Student: The target is the extradiol ring-cleavage dioxygenase class III enzyme subunit B domain-containing protein from Gordonia, and the binder is a nanobody.
Target sequence: MLAQIAVIPSAPLLVPELAGPAATDTEPVRAAVLAAGNRLAQASGQWIAVGVGTGDHCAVSGDFGAYGVPVPIRLPHPSESTAPPPLSMLLAGWLAGQSRPQPSSVSPVIVDPETTPAAAGALGADLAAITASAEQNIGLLVVADGATALSPAAPGGGERASAWALQRRIDAAVAAVDPDGLSRLPVDECATEGVETRAAWQVLAGVLSSLPPMTSRVGYAAAPFGVGYTVATLQPVGTP
Starting nanobody, numbered straight along the chain: EVQLVESGGGLVQAGGSLRLSCVASGINSDLRFVAWYRQPPGNERDWVATIFYDLVTYADSVKGRFTVSRDNAKNTLYLQMNSLEPEDTATYYCWDRYRKIWGQGTLVTVSS

Computed backbone of the complex, before any changes:
Amino acid sequence: MLAQIAVIPSAPLLVPELAGPAATDTEPVRAAVLAAGNRLAQASGQWIAVGVGTGDHCAVSGDFGAYGVPVPIRLPHPSESTAPPPLSMLLAGWLAGQSRPQPSSVSPVIVDPETTPAAAGALGADLAAITASAEQNIGLLVVADGATALSPAAPGGGERASAWALQRRIDAAVAAVDPDGLSRLPVDECATEGVETRAAWQVLAGVLSSLPPMTSRVGYAAAPFGVGYTVATLQPVGTP
Amino acid sequence: EVQLVESGGGLVQAGGSLRLSCVASGINSDLRFVAWYRQPPGNERDWVATIFYDLVTYADSVKGRFTVSRDNAKNTLYLQMNSLEPEDTATYYCWDRYRKIWGQGTLVTVSS
Repeated sequence: MLAQIAVIPSAPLLVPELAGPAATDTEPVRAAVLAAGNRLAQASGQWIAVGVGTGDHCAVSGDFGAYGVPVPIRLPHPSESTAPPPLSMLLAGWLAGQSRPQPSSVSPVIVDPETTPAAAGALGADLAAITASAEQNIGLLVVADGATALSPAAPGGGERASAWALQRRIDAAVAAVDPDGLSRLPVDECATEGVETRAAWQVLAGVLSSLPPMTSRVGYAAAPFGVGYTVATLQPVGTP
Repeated sequence: EVQLVESGGGLVQAGGSLRLSCVASGINSDLRFVAWYRQPPGNERDWVATIFYDLVTYADSVKGRFTVSRDNAKNTLYLQMNSLEPEDTATYYCWDRYRKIWGQGTLVTVSS
């Protein structure tokens, strides 16, 4: 059964080696991510990781060399692929390695950023169905960012009220466990406001709409670097 | 372009067994999120089973009789069908959920 969901940012700065002099500024979001990873690991040693990326397959190992430091990760799953994992899967592998106990498998679901809301929702429903039928507990890790332009230094002309409005919609939907709020995120608005991981949010919507009621615990929701970062755990009603 | 080809269908007596294969070919053709469907004569396609990495789930009508497995080295998905009954008569298709492609199907006929 699907026993636990965790939501983390798609941000290289979560990795301490990549944060550099800003490591103190990233500690609150990193601490929330590590706590979410440990909760996921306590619920299941078998993870499904959902995130956007190019391609639909990746290797069982990789590193963050493209982001400055070749911090190695493992992403244990049945695969013959040699394709480098996209950032979302590098972060999933990093978190798996930081979590205790470490999961024995992390099965990637790489979602094309151009996936339509309906197609993303259908994928989520399929994931919910197969995990609901599993005899073992399954953990779902969703790697997704919010809007950009949430600070004066943001690319594309700085802070925008429309970006904040979109970020608040995302955060409200996560906090309320509102799959309709996520599924209705408009493609064009997400593109304009820099939610490049929109499809991953909409896979999560499909999962949530296909499961019994869940509760949400938000460990972090802020934009200290101009990008909306949300860390949350979602679990079946009655989970301690 | 990825293509899926089913094989292994045929005529079998009730109570018998068959093993179907779904072979993927083409660039980047590995099978990780795939389903078996069947279309009985004159009816719509019914879901049979899904495999996602190491997870397998079955329709209630086939649980305990059908088994899905995968051989990654051969890029092949299998459907082992045991204790076949006339109502299992259908054209069987594999469906790559991720790429949204169907195979051409293989006919299974179970005689009483």

Tutor: Nothing here was measured in a lab: the structures are computed, and each effect on binding is called from a structure prediction model's own score for the interface.

Student: If we introduce D54S in CDR2 and R99L in CDR3, should we expect the binder to improve?

Tutor: No, no meaningful change is predicted, so the starting design remains the reference, as it does whenever a candidate fails to beat it. The binder's D54 only grazes target P78, and S54 has no steady contact. R99 forms a salt bridge with target D56, which uncharged L99 cannot keep. That charge pair may be worth little here, though the two substitutions were not separated.

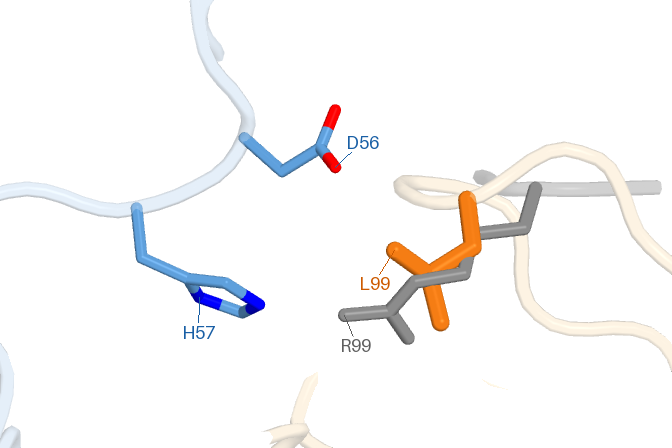
R99L near target residues D56 and H57, with the old side chain in gray, the new one in orange and the target in blue. Dashes in these pictures mark polar contacts in a single prediction; the text counts only contacts that most of the models share.

Student: Is the Y53L, T57Q variant, both in CDR2, going to bind the target worse?

Tutor: Yes, worse, by prediction. In the reference, Y53 lies against target H77, P78, S107 and P108 and its side chain hydrogen-bonds to the backbone of P108. T57 touches I130 and hydrogen-bonds to S133. The new pose is too uncertain to read replacement contacts, but leucine has no hydroxyl to renew the P108 bond, a likely part of the loss.

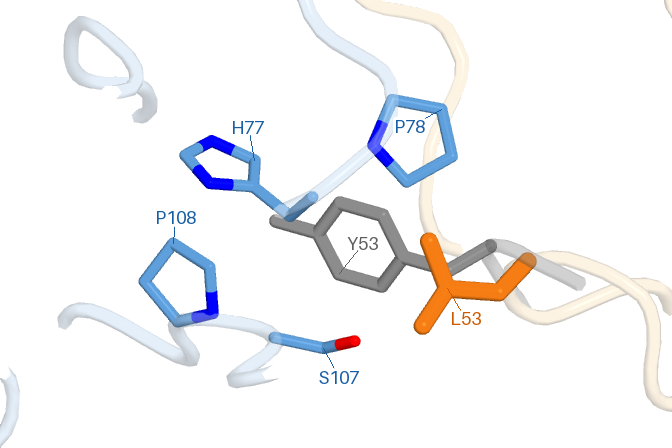
Y53L beside target residues H77, P78, S107 and P108.

Student: What happens to binding if we go with N28Q in CDR1 and F52M in CDR2?

Tutor: It is predicted to get weaker. N28 has only a marginal contact with target H57, while F52 sits among I48, S107, V109, L127 and I130. Again the model gives no trustworthy placement for the new side chains. Methionine is nonpolar but not aromatic, so it may fill that pocket less well; the contacts cannot confirm this.

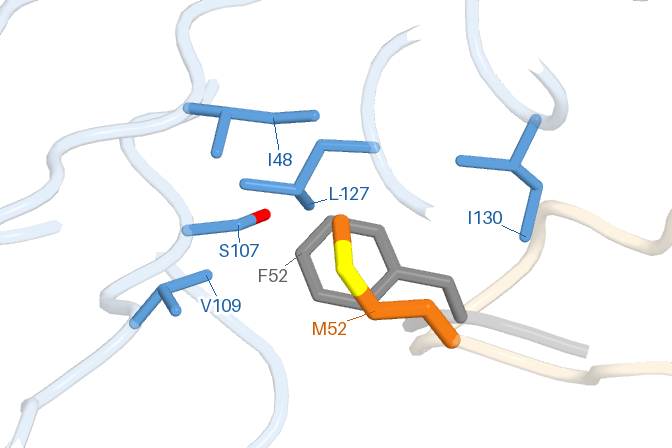
F52M among target residues I48, S107, V109, L127 and I130.

Student: Should F52L and T57V, both in CDR2, be avoided?

Tutor: No, together they are predicted to boost binding, and both carry forward into the new reference. L52 keeps only I130 from the set F52 touched, so position 52 offers no obvious explanation. V57 gives up the hydrogen bond to S133 but rests against both I130 and S133. A nonpolar side chain plausibly suits I130 better than threonine does, though the pair was tested only as a pair.

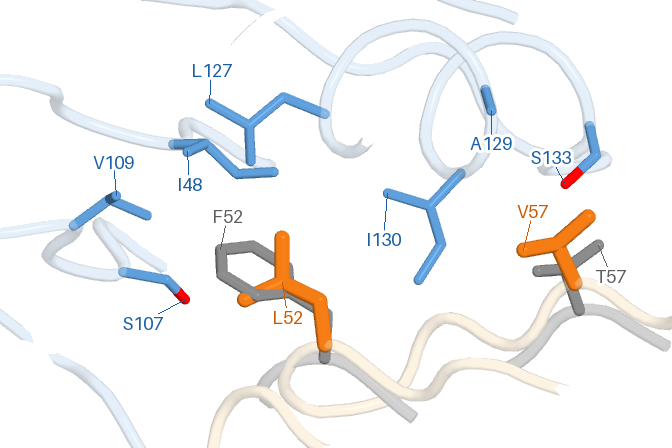
F52L and T57V near target residues I48, S107, V109, L127, A129, I130 and S133.

Student: Do R32Y and F33W in CDR1 improve binding, or are they a liability?

Tutor: They improve it, by a large predicted margin, and both join the reference. R32 touches H57 and hydrogen-bonds to H57 and S79; Y32 packs against both and keeps a bond to S79. F33 covers L123 and L127, and W33 extends that cover to D126 and I130. The larger aromatic surface is a reasonable explanation. Nearby, T50 now meets I130 and D54 hydrogen-bonds to S105, so the credit is shared.

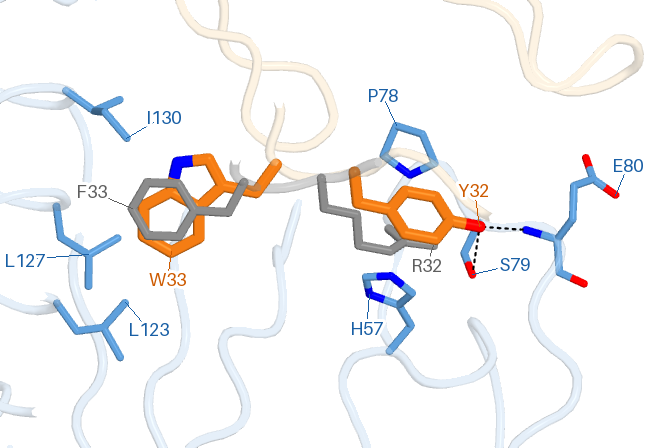
R32Y and F33W near target residues H57, P78, S79, E80, L123, L127 and I130.

Student: If we introduce Y53F and V57T in CDR2, should we expect the binder to improve?

Tutor: No, expect a decline, according to the model. F53 keeps the packing of Y53 on H77, P78, S107 and P108 but, lacking the hydroxyl, loses the bond to the P108 backbone. T57 recovers the hydrogen bond to S133 but drops V57's packing on S133 and A134. Either loss could matter, and W33 also loses I130.

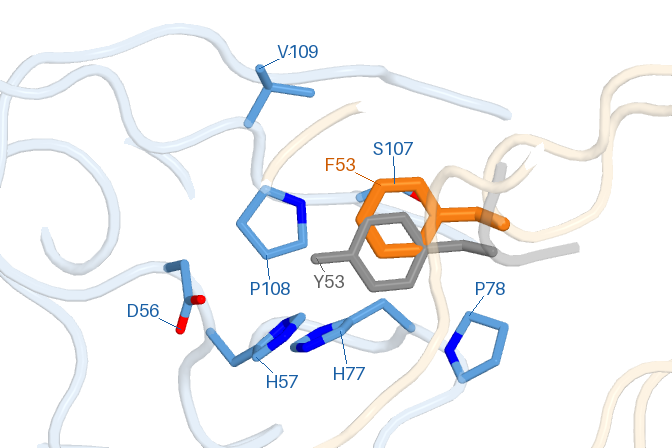
Y53F near target residues D56, H57, H77, P78, S107, P108 and V109.

Student: Is the variant with Y53M in CDR2 and R97W in CDR3 going to bind the target worse?

Tutor: Yes, far worse, by prediction. M53 touches the same residues as Y53 without the bond to the P108 backbone. R97 packs on L123 and forms a salt bridge with D126; W97 merely packs on D126. Losing the positive charge opposite that acid is a likely contributor, alongside the loss at 53.

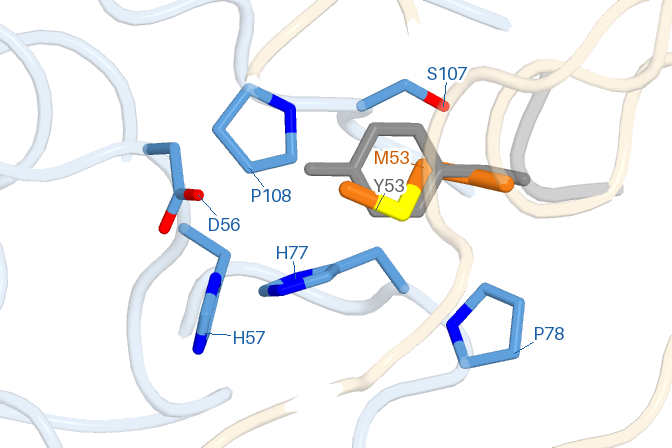
Y53M near target residues D56, H57, H77, P78, S107 and P108.

Student: What happens to binding if we go with Y98F and R99K, both in CDR3?

Tutor: It is predicted to improve, and both substitutions enter the reference. The contacts don't show why. F98 still packs on D56 but loses the bond Y98 made to the P108 backbone. K99 keeps the positive charge and, like R99, only grazes D56. Elsewhere Y53 gains H57, while Y32 loses its bond to S79.

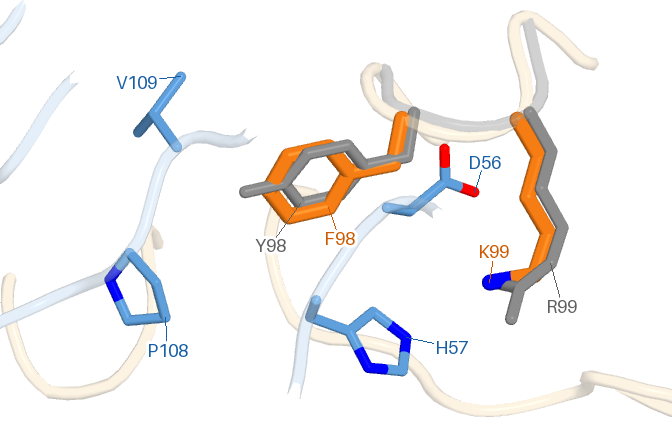
Y98F and R99K near target residues D56, H57, P108 and V109.

Student: Should N28D in CDR1 and L55F in CDR2 be avoided?

Tutor: Yes, predicted binding drops sharply. L55 sits on I130 and I138. F55 keeps I138 but trades I130 for Q46, I48 and Q136. The extra bulk may disturb its neighbours: L52 loses I48, and D54 loses its bond to S105. D28, like N28, barely meets H57. A new salt bridge from K99 to D56 doesn't rescue the pair.

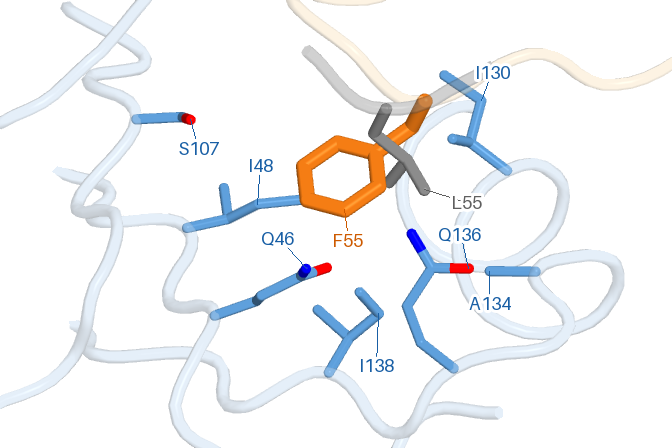
L55F near target residues Q46, I48, S107, I130, A134, Q136 and I138.

Student: Do Y32D and W33F in CDR1 improve binding, or are they a liability?

Tutor: They're a liability, by prediction. Y32 packs on H57, P78 and S79 and hydrogen-bonds to the backbone of E80; D32 keeps only H57, which it touches and hydrogen-bonds. W33 spans V109, L123, D126, L127 and I130, whereas F33 reaches just L123 and L127. Less aromatic surface fits the decline, but the blame can't yet be divided.

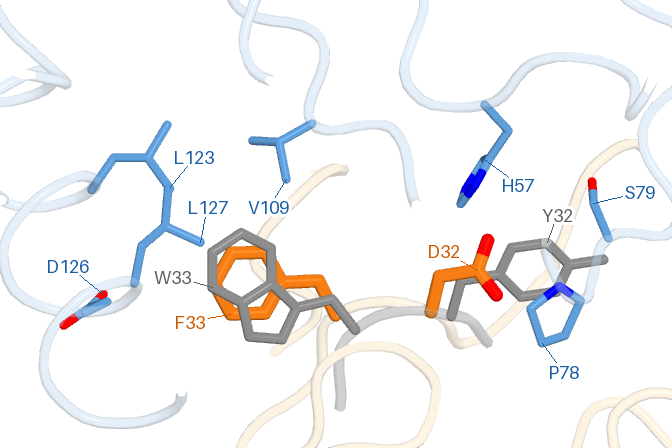
Y32D and W33F near target residues H57, P78, S79, V109, L123, D126 and L127.

Student: If we introduce L52I and Y53S in CDR2, should we expect the binder to improve?

Tutor: No, expect no meaningful change in predicted binding. I52 retains I130 but loses I48. S53 gives up all of Y53's packing and keeps only a hydrogen bond to S107. Meanwhile Y32 shifts, packing on H77 and P108 and hydrogen-bonding to the P108 backbone. That may compensate for the missing tyrosine.

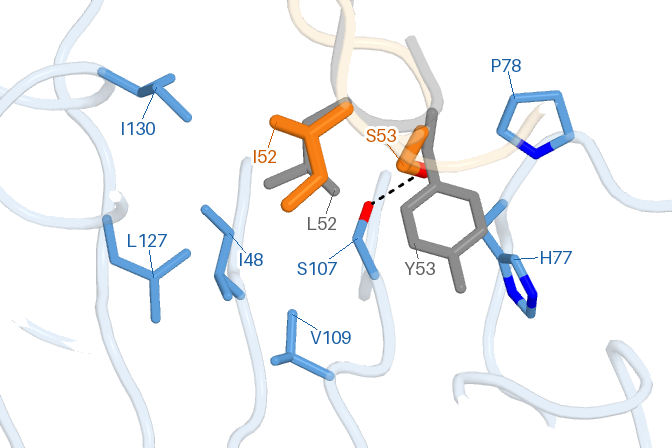
L52I and Y53S near target residues I48, H77, P78, S107, V109, L127 and I130.

Student: Is the variant with V34A in CDR1 and V56K in CDR2 going to bind the target worse?

Tutor: No, about equally, by prediction. Neither position has a steady target contact before or after, which fits the flat result. Small changes elsewhere, such as K99 gaining a salt bridge with D56 and W33 losing V109, leave the total about where it was.

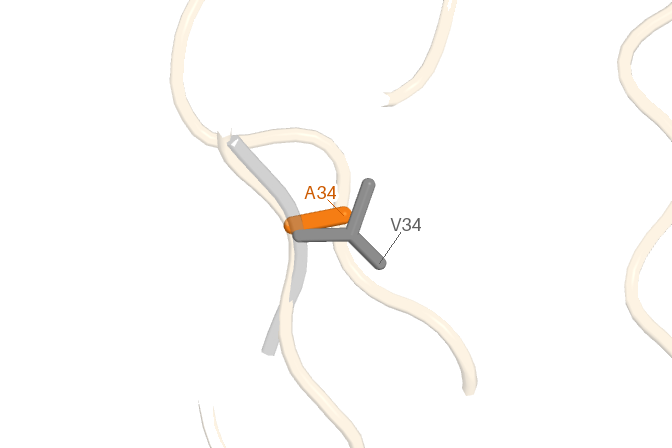
V34A, with no target residue close enough to be drawn.

Student: What happens to binding if we go with D30N in CDR1 and K100D in CDR3?

Tutor: Nothing much; it's predicted to be roughly unchanged. D30 packs on H57, and N30 only brushes it. Position 100 has no steady target contact with either side chain, even though its charge is reversed. The negative charge at 30 therefore seems dispensable, unless the two effects cancel.

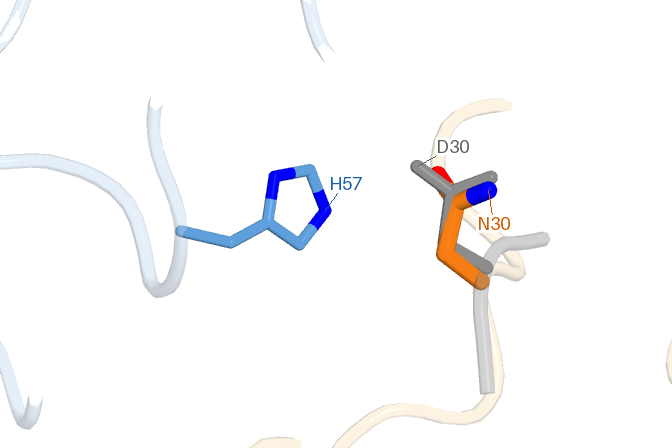
D30N beside target residue H57.

Student: Should Y32R in CDR1 and R97L in CDR3 be avoided?

Tutor: Yes, predicted binding drops sharply. R32 holds H57 and a hydrogen bond to S79 but loses P78 and the E80 backbone. L97 touches D126 but cannot form R97's salt bridge, and it leaves L123. K100 now pairs with D126, yet that doesn't make up the loss. Both the aromatic ring and the well-placed charge may be missed.

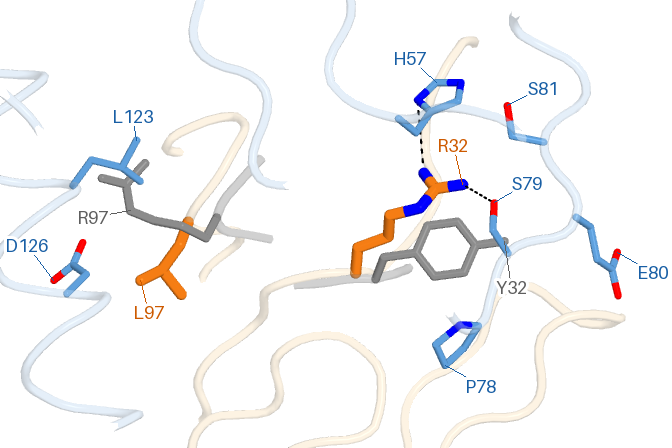
Y32R and R97L near target residues H57, P78, S79, E80, S81, L123 and D126.

Student: Do D30G and Y32D in CDR1 improve binding, or are they a liability?

Tutor: Neither; the prediction is neutral. G30 barely meets H57, and D32 again swaps the wider contacts of Y32 for packing and a hydrogen bond at H57. Y32D looked harmful alongside W33F but not here, which hints that losing W33 did more of the damage. D30G could also be compensating.

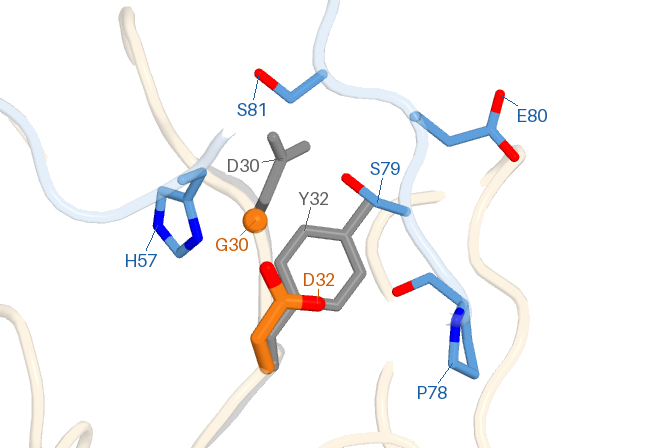
Y32D and D30G near target residues H57, P78, S79, E80 and S81.

Student: If we introduce L55V in CDR2 and R97V in CDR3, should we expect the binder to improve?

Tutor: No, a decline is predicted. V55 is shorter than L55 and keeps I130 but not I138. V97 packs on D126 without R97's salt bridge or its contact with L123. K100 again pairs with D126 and F98 reaches L123, but neither restores the score. Both substitutions remove something plausible, so neither takes sole blame.

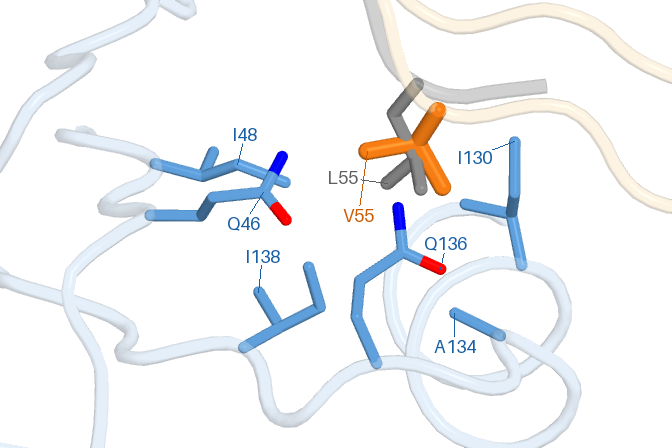
L55V near target residues Q46, I48, I130, A134, Q136 and I138.

Student: Is the variant with V57L in CDR2 and K99N in CDR3 going to bind the target worse?

Tutor: Yes, far worse, by prediction. V57 packs on I130, S133 and A134; the larger L57 keeps I130, moves onto A129 and loses the other two. N99 grazes D56 much as K99 does, but without the positive charge. The poorer fit at 57 is a plausible cause, with K99N not excluded.

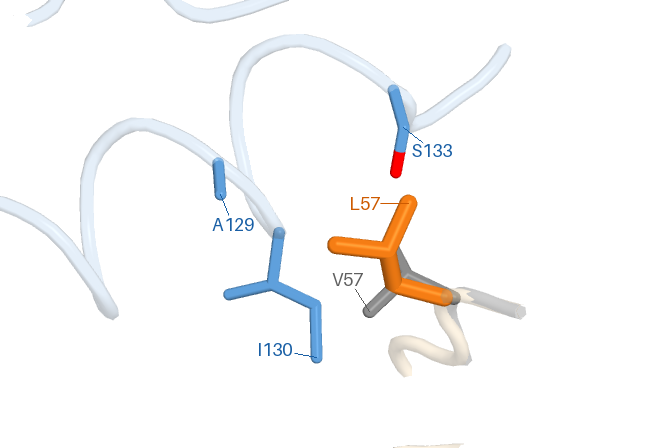
V57L near target residues A129, I130 and S133, with the old binder laid onto the new pose.

Student: So which design comes out on top?

Tutor: The reference carrying F52L, T57V, R32Y, F33W, Y98F and R99K, predicted to be far better than the starting design.
Final nanobody: EVQLVESGGGLVQAGGSLRLSCVASGINSDLYWVAWYRQPPGNERDWVATILYDLVVYADSVKGRFTVSRDNAKNTLYLQMNSLEPEDTATYYCWDRFKKIWGQGTLVTVSS

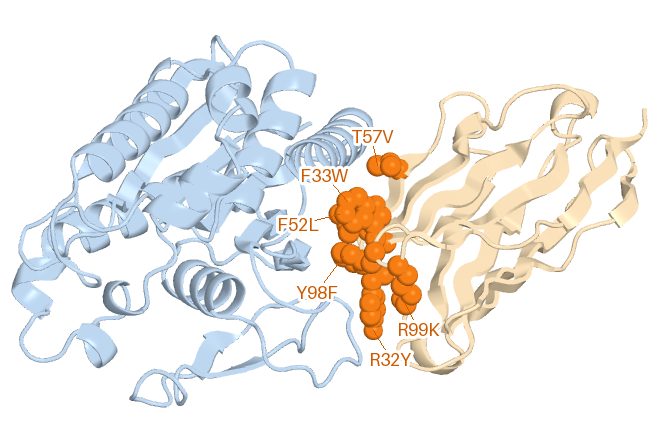
The whole final complex, target in pale blue and binder in pale orange, with the side chains that differ from the start as orange spheres.

Student: What does this target want from a binder?

Tutor: The predictions favor a nonpolar core with one well-placed positive charge. W33 should be a large aromatic, covering L123, L127 and I130. Beside it, L55 and V57 need nonpolar side chains of the right size: phenylalanine or valine at 55, and threonine, glutamine or leucine at 57, all appear in weaker candidates. At 52, leucine works and isoleucine seems tolerable.

R97 should stay positive to face D126, since every replacement tried there came with a decline. Tyrosine is the favored choice at 53, for its packing and its bond to the P108 backbone, yet serine was tolerated once, when Y32 shifted. Y32 itself suits the H57, P78 and S79 edge; aspartate passed in one pairing, while returning to arginine came with a large loss.

Positions 34, 56 and 100 lack steady contacts and look like freer ground. What to avoid is trimming W33, removing the charge at 97, or misjudging size at 55 and 57. Because substitutions came in pairs, these remain predicted preferences, not isolated effects.